# Reshaping a minibinder against a DUF1203 domain

The target was a DUF1203 domain-containing protein from Actinomycetes.

Target sequence: MSTYEIVPISPERLDAMRVKDEDEFGNPWKPFPAEGWEPLRCCLRKAEPGEAVALICYTPWTEPSPWMEAGPVFVHAERCGGYPTPDRYPDDMARGKCMFNTFDHDGNRAYDHITFVSPGDSYEETLAELLGRPEVAFVHVRSVAAGCLAFEARPAR

Starting binder sequence: MKEYEVKYKGLEDEALREFVNEQAEYFLKRFAKKAEEKDLTDEELQIFAQYQALMEVAREIWVDYNGIDDYRSLQVSFVDGVFHVDLKKK

The predicted pose of the binder on its target:
């Protein structure tokens, strides 16, 4: 029923980092056991205590852009099953205050559409409304408190 | 208004710091109404405004320095009250 698609971190990019033993920015790949609060961006759920995870520097951008940004994210140390329901807002990320950072079809920030979402709002309805706007090509969902990327969302086909 | 520490790697310029502060005040004012409507605290809005200002600095640096061939990501993170900003070649 959703009109959008959730795009987590590419499993193939993560596998390349695991093989190279470093992230895409040259930082060492250093697995450690999770405490159980870490939000995993490979599968969009919270880690369970003791799961092997890594903290990496990651960018959702695959092409050069003046809007390109990178920042810290947690991922599974080993390849995981990913996010199984890309047509639904991830439950573990539907919390806290978020910035829905909107971009146009040229990949530029669409500042007039940038929206905050707080507990008590519908994360799913807000995201669907934004991605239904003709000027909005994709959204990067970020936590307001830390500015960390949660995921990218795009209109569904 | 809380002042967040910003650590720049590869960029040390008082004019850039002044520009970031000007952009942060602009974004704070531009988004104040939306932030209030969503119960963002003043601190949360200031973090957002600083983040957006740092991204404008990244865009200006990208345009001014070297275009695509030498383009690097602006690495922005906010950890324990500190913005970490690093502009690296790839």

All structures and binding effects here were computed, not measured.

## 1. Lys34Phe

Lys34, in the binder's first helix, hydrogen-bonded to the target backbone at Asp112 and Ile114 and lay against Phe116. With Lys34Phe, the binder was expected to bind far less tightly, and the swap was dropped. The mutant could not be placed reliably, probably because a phenyl ring cannot donate those hydrogen bonds.

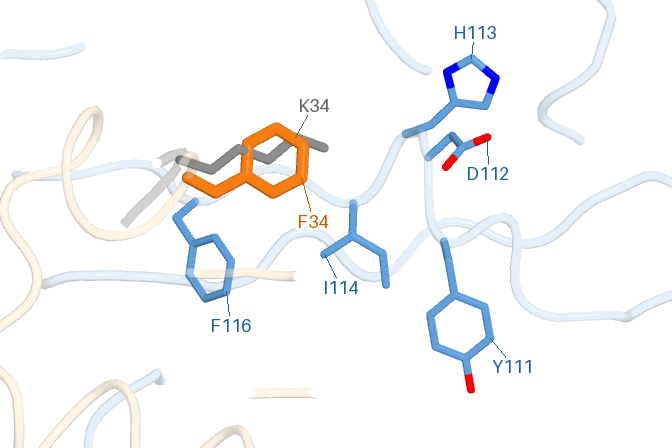
Lys34Phe near target residues Asp112, Ile114 and Phe116, with the old side chain gray, the new one orange and the target's residues blue. Only one of the repeated predictions is pictured each time, with dashes for its possible hydrogen bonds; the text counts only contacts that most of the models share.

## 2. Arg59Leu

In the binder's second helix, Arg59 rested against the target's Pro66 and Trp67. Checked in silico, Arg59Leu looked like a major downgrade and was discarded. No dependable binding arrangement emerged. Arginine's long, positively charged side chain may suit the tryptophan ring in a way that leucine cannot.

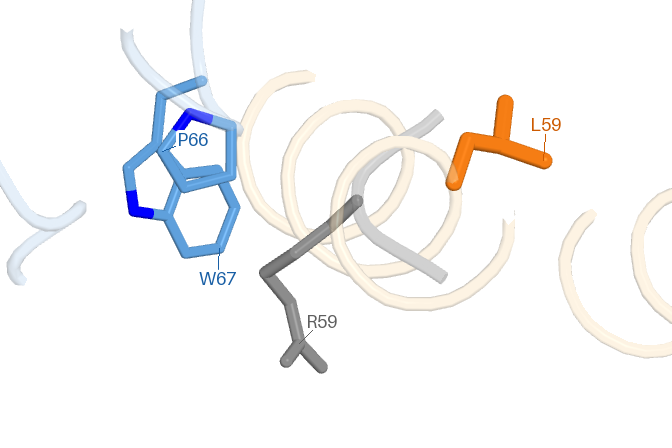
Arg59Leu, overlaid on the earlier pose, beside target Pro66 and Trp67.

## 3. Leu74Ile

Leu74, on the binder's second strand, shared a backbone hydrogen bond with the target's Ala70. What Leu74Ile did was sharply reduce predicted binding, so leucine stayed. The mutant's position was uncertain. A backbone bond does not explain the side-chain preference, though isoleucine's earlier branch may have disturbed local packing.

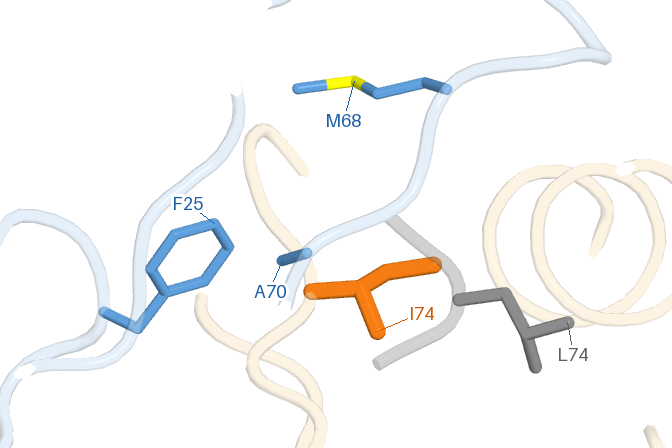
Leu74Ile, overlaid on the earlier pose, near target Phe25, Met68 and Ala70.

## 4. Tyr71Glu

The binder's loop residue Tyr71 touched the target's Pro64 and Met68 and hydrogen-bonded to the Met68 backbone. The Tyr71Glu mutant was predicted to bind much less tightly than the running best and was set aside. It yielded no trustworthy complex, perhaps because a negative charge was costly beside this nonpolar patch.

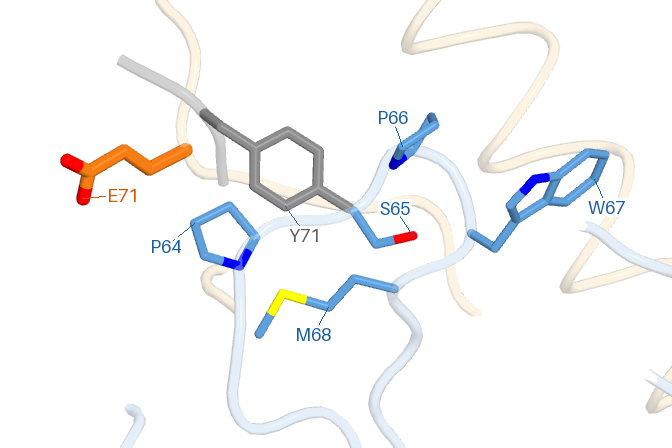
Tyr71Glu, overlaid on the earlier pose, beside target Pro64 through Met68.

## 5. Arg59Phe

This swap put an aromatic ring where the binder's Arg59 met the target's Pro66 and Trp67. Arg59Phe made for a far worse predicted binder, and arginine stayed. The docking was again unreliable. With both leucine and phenylalanine faring badly, the site seemed to need charge or reach beyond simple hydrophobic contact.

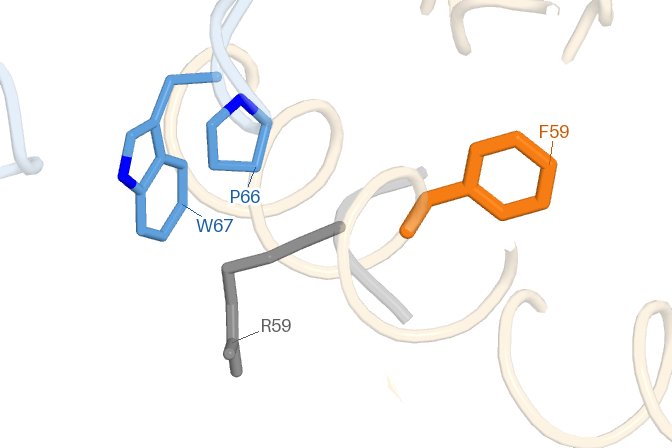
Arg59Phe, overlaid on the earlier pose, beside target Pro66 and Trp67.

## 6. Glu44His

Glu44, in the binder's second helix, formed a salt bridge with the target's Lys97 and touched Val144. Once Glu44His was in the sequence, computed affinity was much lower, and the swap was rejected. No convincing fit was found, plausibly because histidine left the lysine without its negative partner.

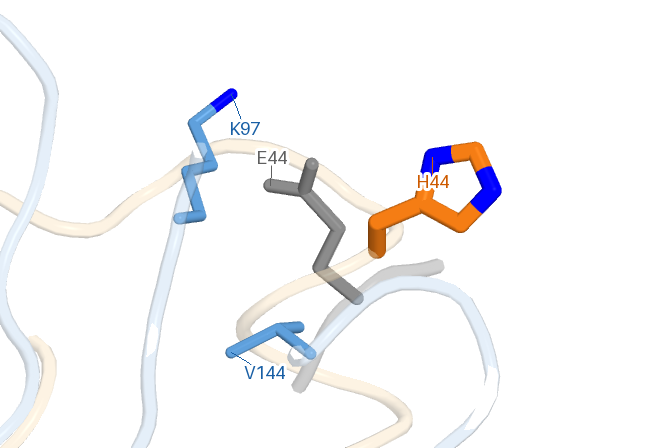
Glu44His beside target Lys97 and Val144.

## 7. Gln50Thr

Gln50, also in the binder's second helix, had no lasting contact with the target. With Gln50Thr, the binder was expected to bind more tightly, and it became the running best. Threonine made no steady contact either, although the binder's Trp62 now reached the target's Pro64. Any benefit was probably indirect.

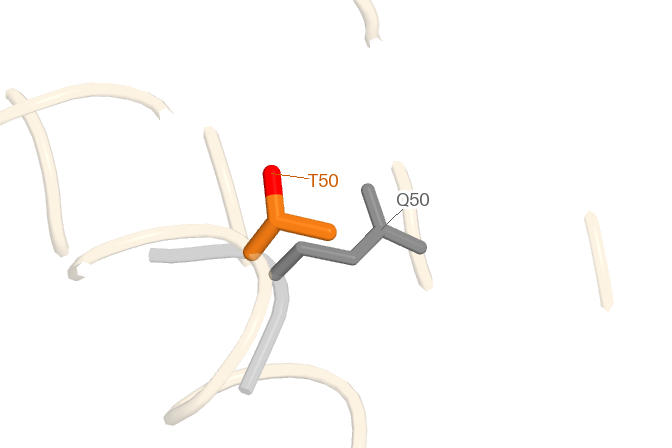
Gln50Thr, with no target residue close enough to draw.

## 8. Asp39Gly

Asp39, in the loop between the binder's helices, hydrogen-bonded through its backbone to the target's Lys97. In silico, Asp39Gly looked like an upgrade and was carried forward. The same bond persisted, so the contacts did not explain the gain. Glycine tolerates unusual backbone angles and may have eased the turn.

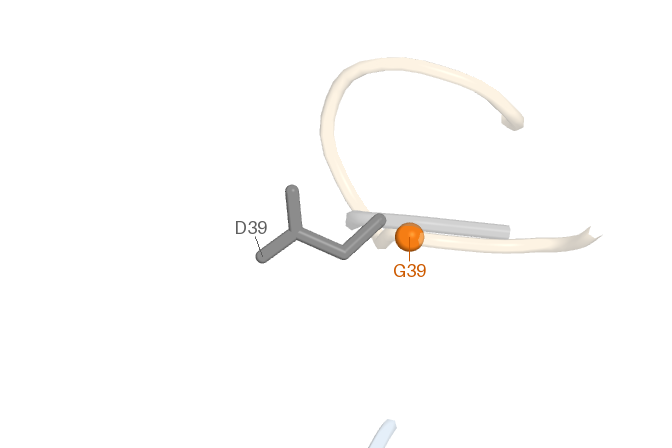
Asp39Gly, with no target residue near enough to show.

## 9. Ser73Val

Ser73, on the binder's second strand, only grazed the target's Phe25 and Met68. What Ser73Val did was boost predicted binding, and it joined the running best. Valine settled against Phe25, Met68 and Glu69. Being nonpolar and strand-favoring, it probably suited this patch better. The binder's Lys90 also reached the target's Phe25, while approaching the similarly charged Arg13.

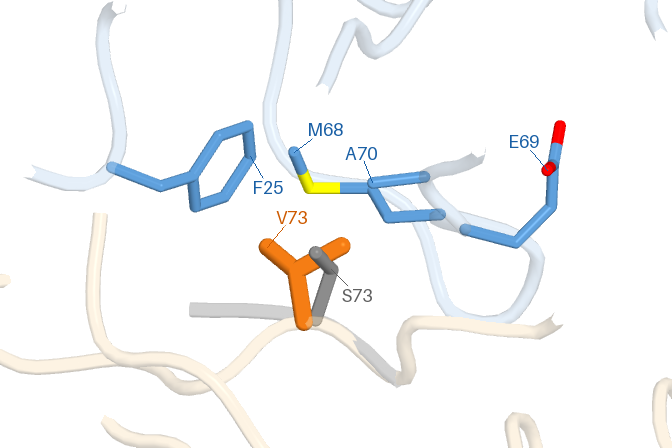
Ser73Val among target Phe25, Met68, Glu69 and Ala70.

## 10. Ala58Lys and Gln75Ile

Ala58, in the binder's second helix, brushed the target's Pro66 and Met68, while Gln75, on the second strand, touched the target's Cys57. The mutant with both Ala58Lys and Gln75Ile was predicted to bind more tightly than the running best and replaced it.

Lys58 lay along the target's Trp67 and Met68 and hydrogen-bonded to the Ser65 backbone. Ile75 kept the Cys57 contact and added Phe25. Elsewhere, the binder's Glu56 leaned on the target's Tyr111, its Leu74 gained a backbone bond to the target's Met68, and its Lys90 formed a salt bridge with the target's Glu24. Lysine's reach and isoleucine's nonpolar surface could each have helped, but neither was tested alone.

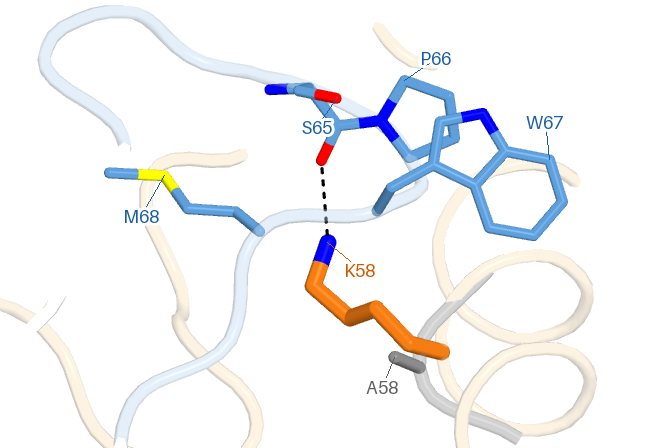
Ala58Lys beside target Ser65, Pro66, Trp67 and Met68.

## 11. Lys90Arg

The binder's terminal Lys90 touched the target's Phe25 and Thr59, paired with Glu24 and sat near Arg13. Lys90Arg made for an essentially unchanged predicted binder and was not adopted. Arginine kept those contacts and added a hydrogen bond to the target's Trp61 backbone, which apparently counted for little at the chain's end.

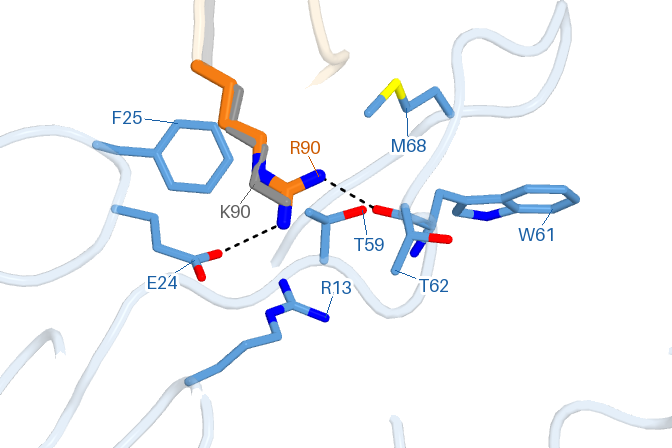
Lys90Arg near target Arg13, Glu24, Phe25, Thr59 and Trp61.

## 12. Ile47Val

Ile47, in the binder's second helix, skimmed the target's Val144 and Ala145. Once Ile47Val was in the sequence, modelled affinity was about the same, so isoleucine stayed. Valine made the same faint contacts, suggesting that the missing carbon had contributed little. The binder's Leu40 lost touch with the target's Lys97 at no evident cost.

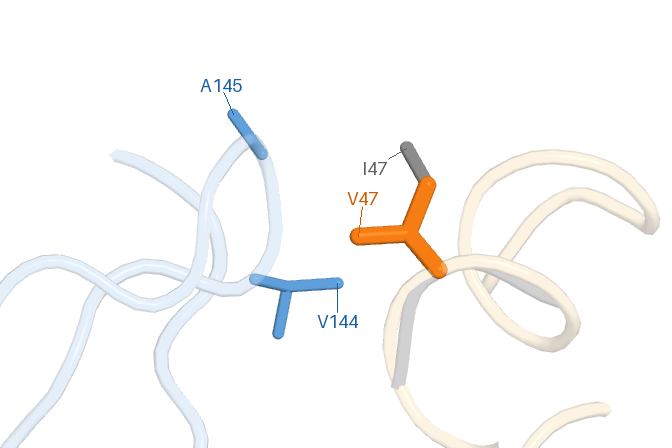
Ile47Val beside target Val144 and Ala145.

## 13. Lys89Arg

Lys89, on the binder's third strand, made no consistent target contact. With Lys89Arg, the binder was expected to bind about as tightly, and the running best stood. Arginine kept the charge and just reached the target's Phe25, probably too lightly to matter.

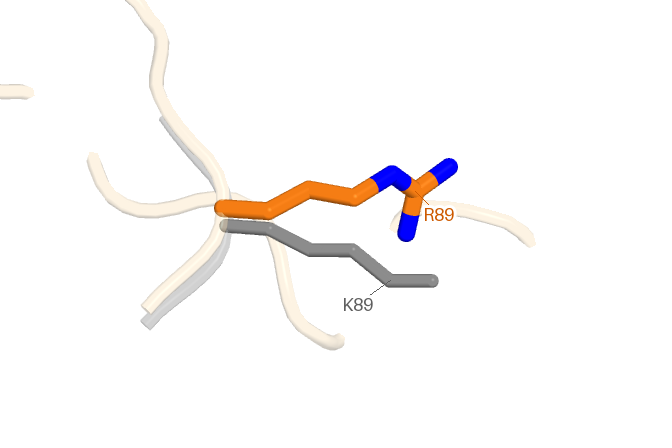
Lys89Arg, with no target residue within drawing range.

## 14. Ala35Asp

Ala35, in the binder's first helix, sat against the target's Phe116. Checked in silico, Ala35Asp looked like a severe downgrade and was abandoned. The mutant had no reliable placement. A larger, charged side chain likely fitted poorly against this aromatic ring, where it would have to shed water.

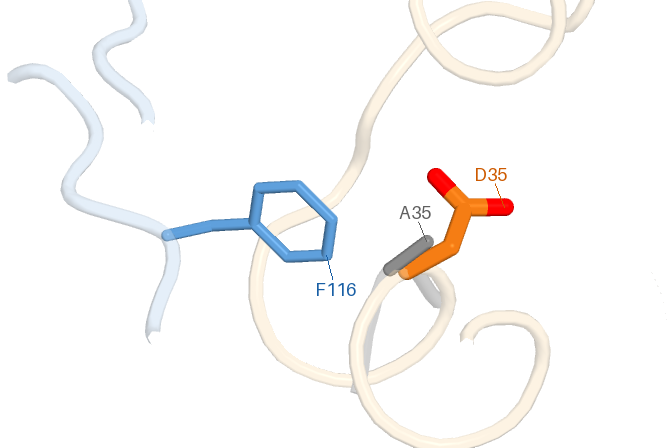
Ala35Asp, overlaid on the earlier pose, beside target Phe116.

## 15. Lys90Asp

This swap reversed the charge of the binder's Lys90, which touched the target's Glu24, Phe25 and Thr59 near Arg13. What Lys90Asp did was leave predicted binding roughly as it was, so lysine remained.

Aspartate lost the Glu24 salt bridge and kept only a glancing contact there. Other contacts shifted: the binder's Phe31 and Phe78 gained the target's Tyr111 and Ala145, respectively, while the binder's Lys38, Leu40 and Met55 lost the target's Asp121, Lys97 and Trp67. Position 90 seemed indifferent to charge, perhaps because the acidic Glu24 and basic Arg13 offset each other.

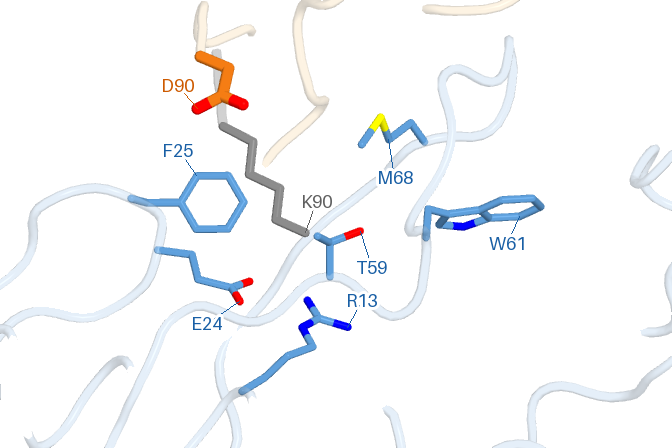
Lys90Asp near target Arg13, Glu24, Phe25 and Thr59.

## 16. Tyr71Thr

By this stage, the binder's Tyr71 rested only on the target's Pro64. The Tyr71Thr mutant was predicted to bind about as tightly as the running best, which was retained. Threonine made no lasting contact, while the binder's Phe31 gained the target's Tyr111. The ring thus seemed dispensable. Glutamate's earlier penalty may have reflected its charge, although that swap was made in a different background.

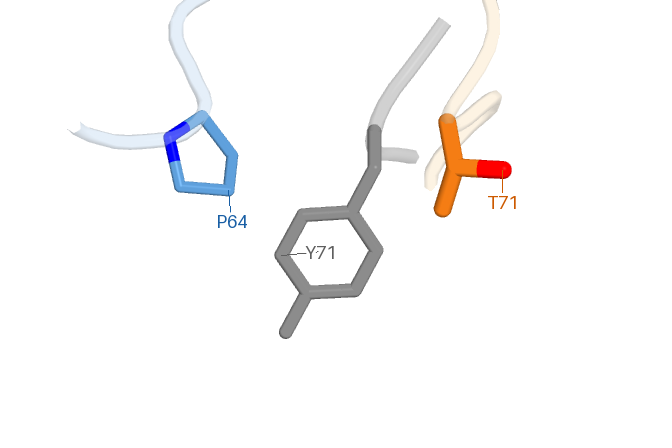
Tyr71Thr near target Pro64.

## 17. Asn66Gly

Asn66, in a binder loop, had no stable contact with the target. Asn66Gly made for a comparable predicted binder and was not kept. Glycine also stayed clear of the target, which probably explained the tolerance. The binder's Phe31 again picked up the target's Tyr111.

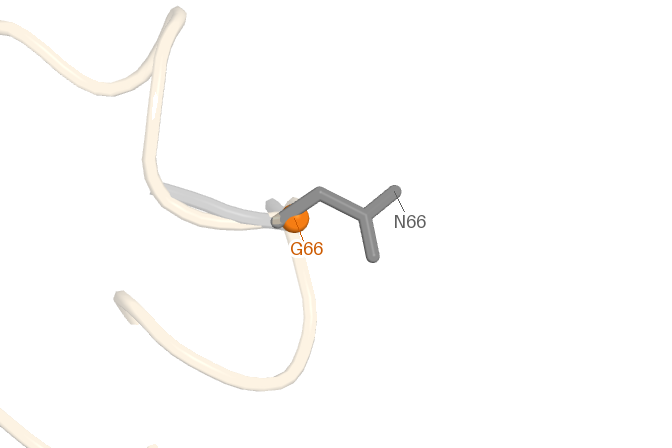
Asn66Gly, with no target residue close enough to appear.

## The best design and what the target favored

The best design was mutant 10, carrying Asp39Gly, Gln50Thr, Ala58Lys, Ser73Val and Gln75Ile. It was predicted to bind far better than the start, with a confidently modelled interface.

Final binder sequence: MKEYEVKYKGLEDEALREFVNEQAEYFLKRFAKKAEEKGLTDEELQIFATYQALMEVKREIWVDYNGIDDYRVLIVSFVDGVFHVDLKKK

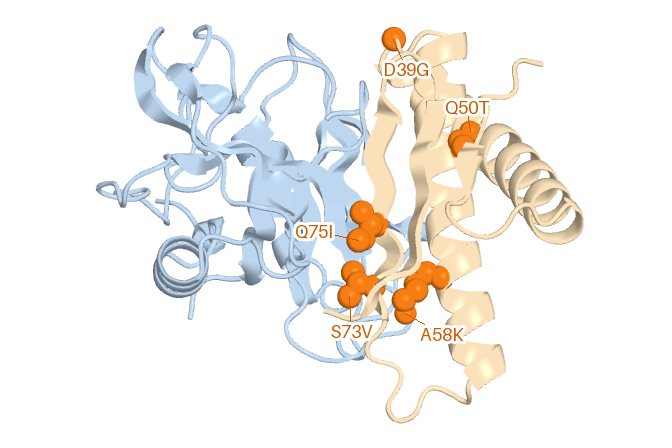
The whole final complex, with the target pale blue, the binder pale orange and side chains that differ from the start as orange spheres.

Around the target's Ile114 and Phe116, the predictions favored nonpolar cover from the binder's Phe31, Ala35, Leu40 and Phe48, of which only Ala35 was varied. Beside that cluster, they favored a lysine donor at binder position 34 for the target backbone and a glutamate at 44 for the target's Lys97. The binder's Tyr51 and Gln52, both untested, supplied hydrogen bonds to the target's Arg142, Asn101 and Arg109.

Along the target loop from Pro64 to Met68, the predictions favored long basic side chains: arginine at binder position 59 and possibly lysine at 58. The binder's second strand paired with the target backbone at Met68 and Ala70, and did best with valine at 73, leucine at 74 and possibly isoleucine at 75. Gly39 and Thr50 also helped the binder in the models, for less clear reasons, while the swaps at 47, 66, 89 and 90 made little difference.

The predictions argued against phenylalanine at binder position 34, hydrophobic replacements at 59, histidine at 44, isoleucine at 74, and acidic side chains at 35 or 71.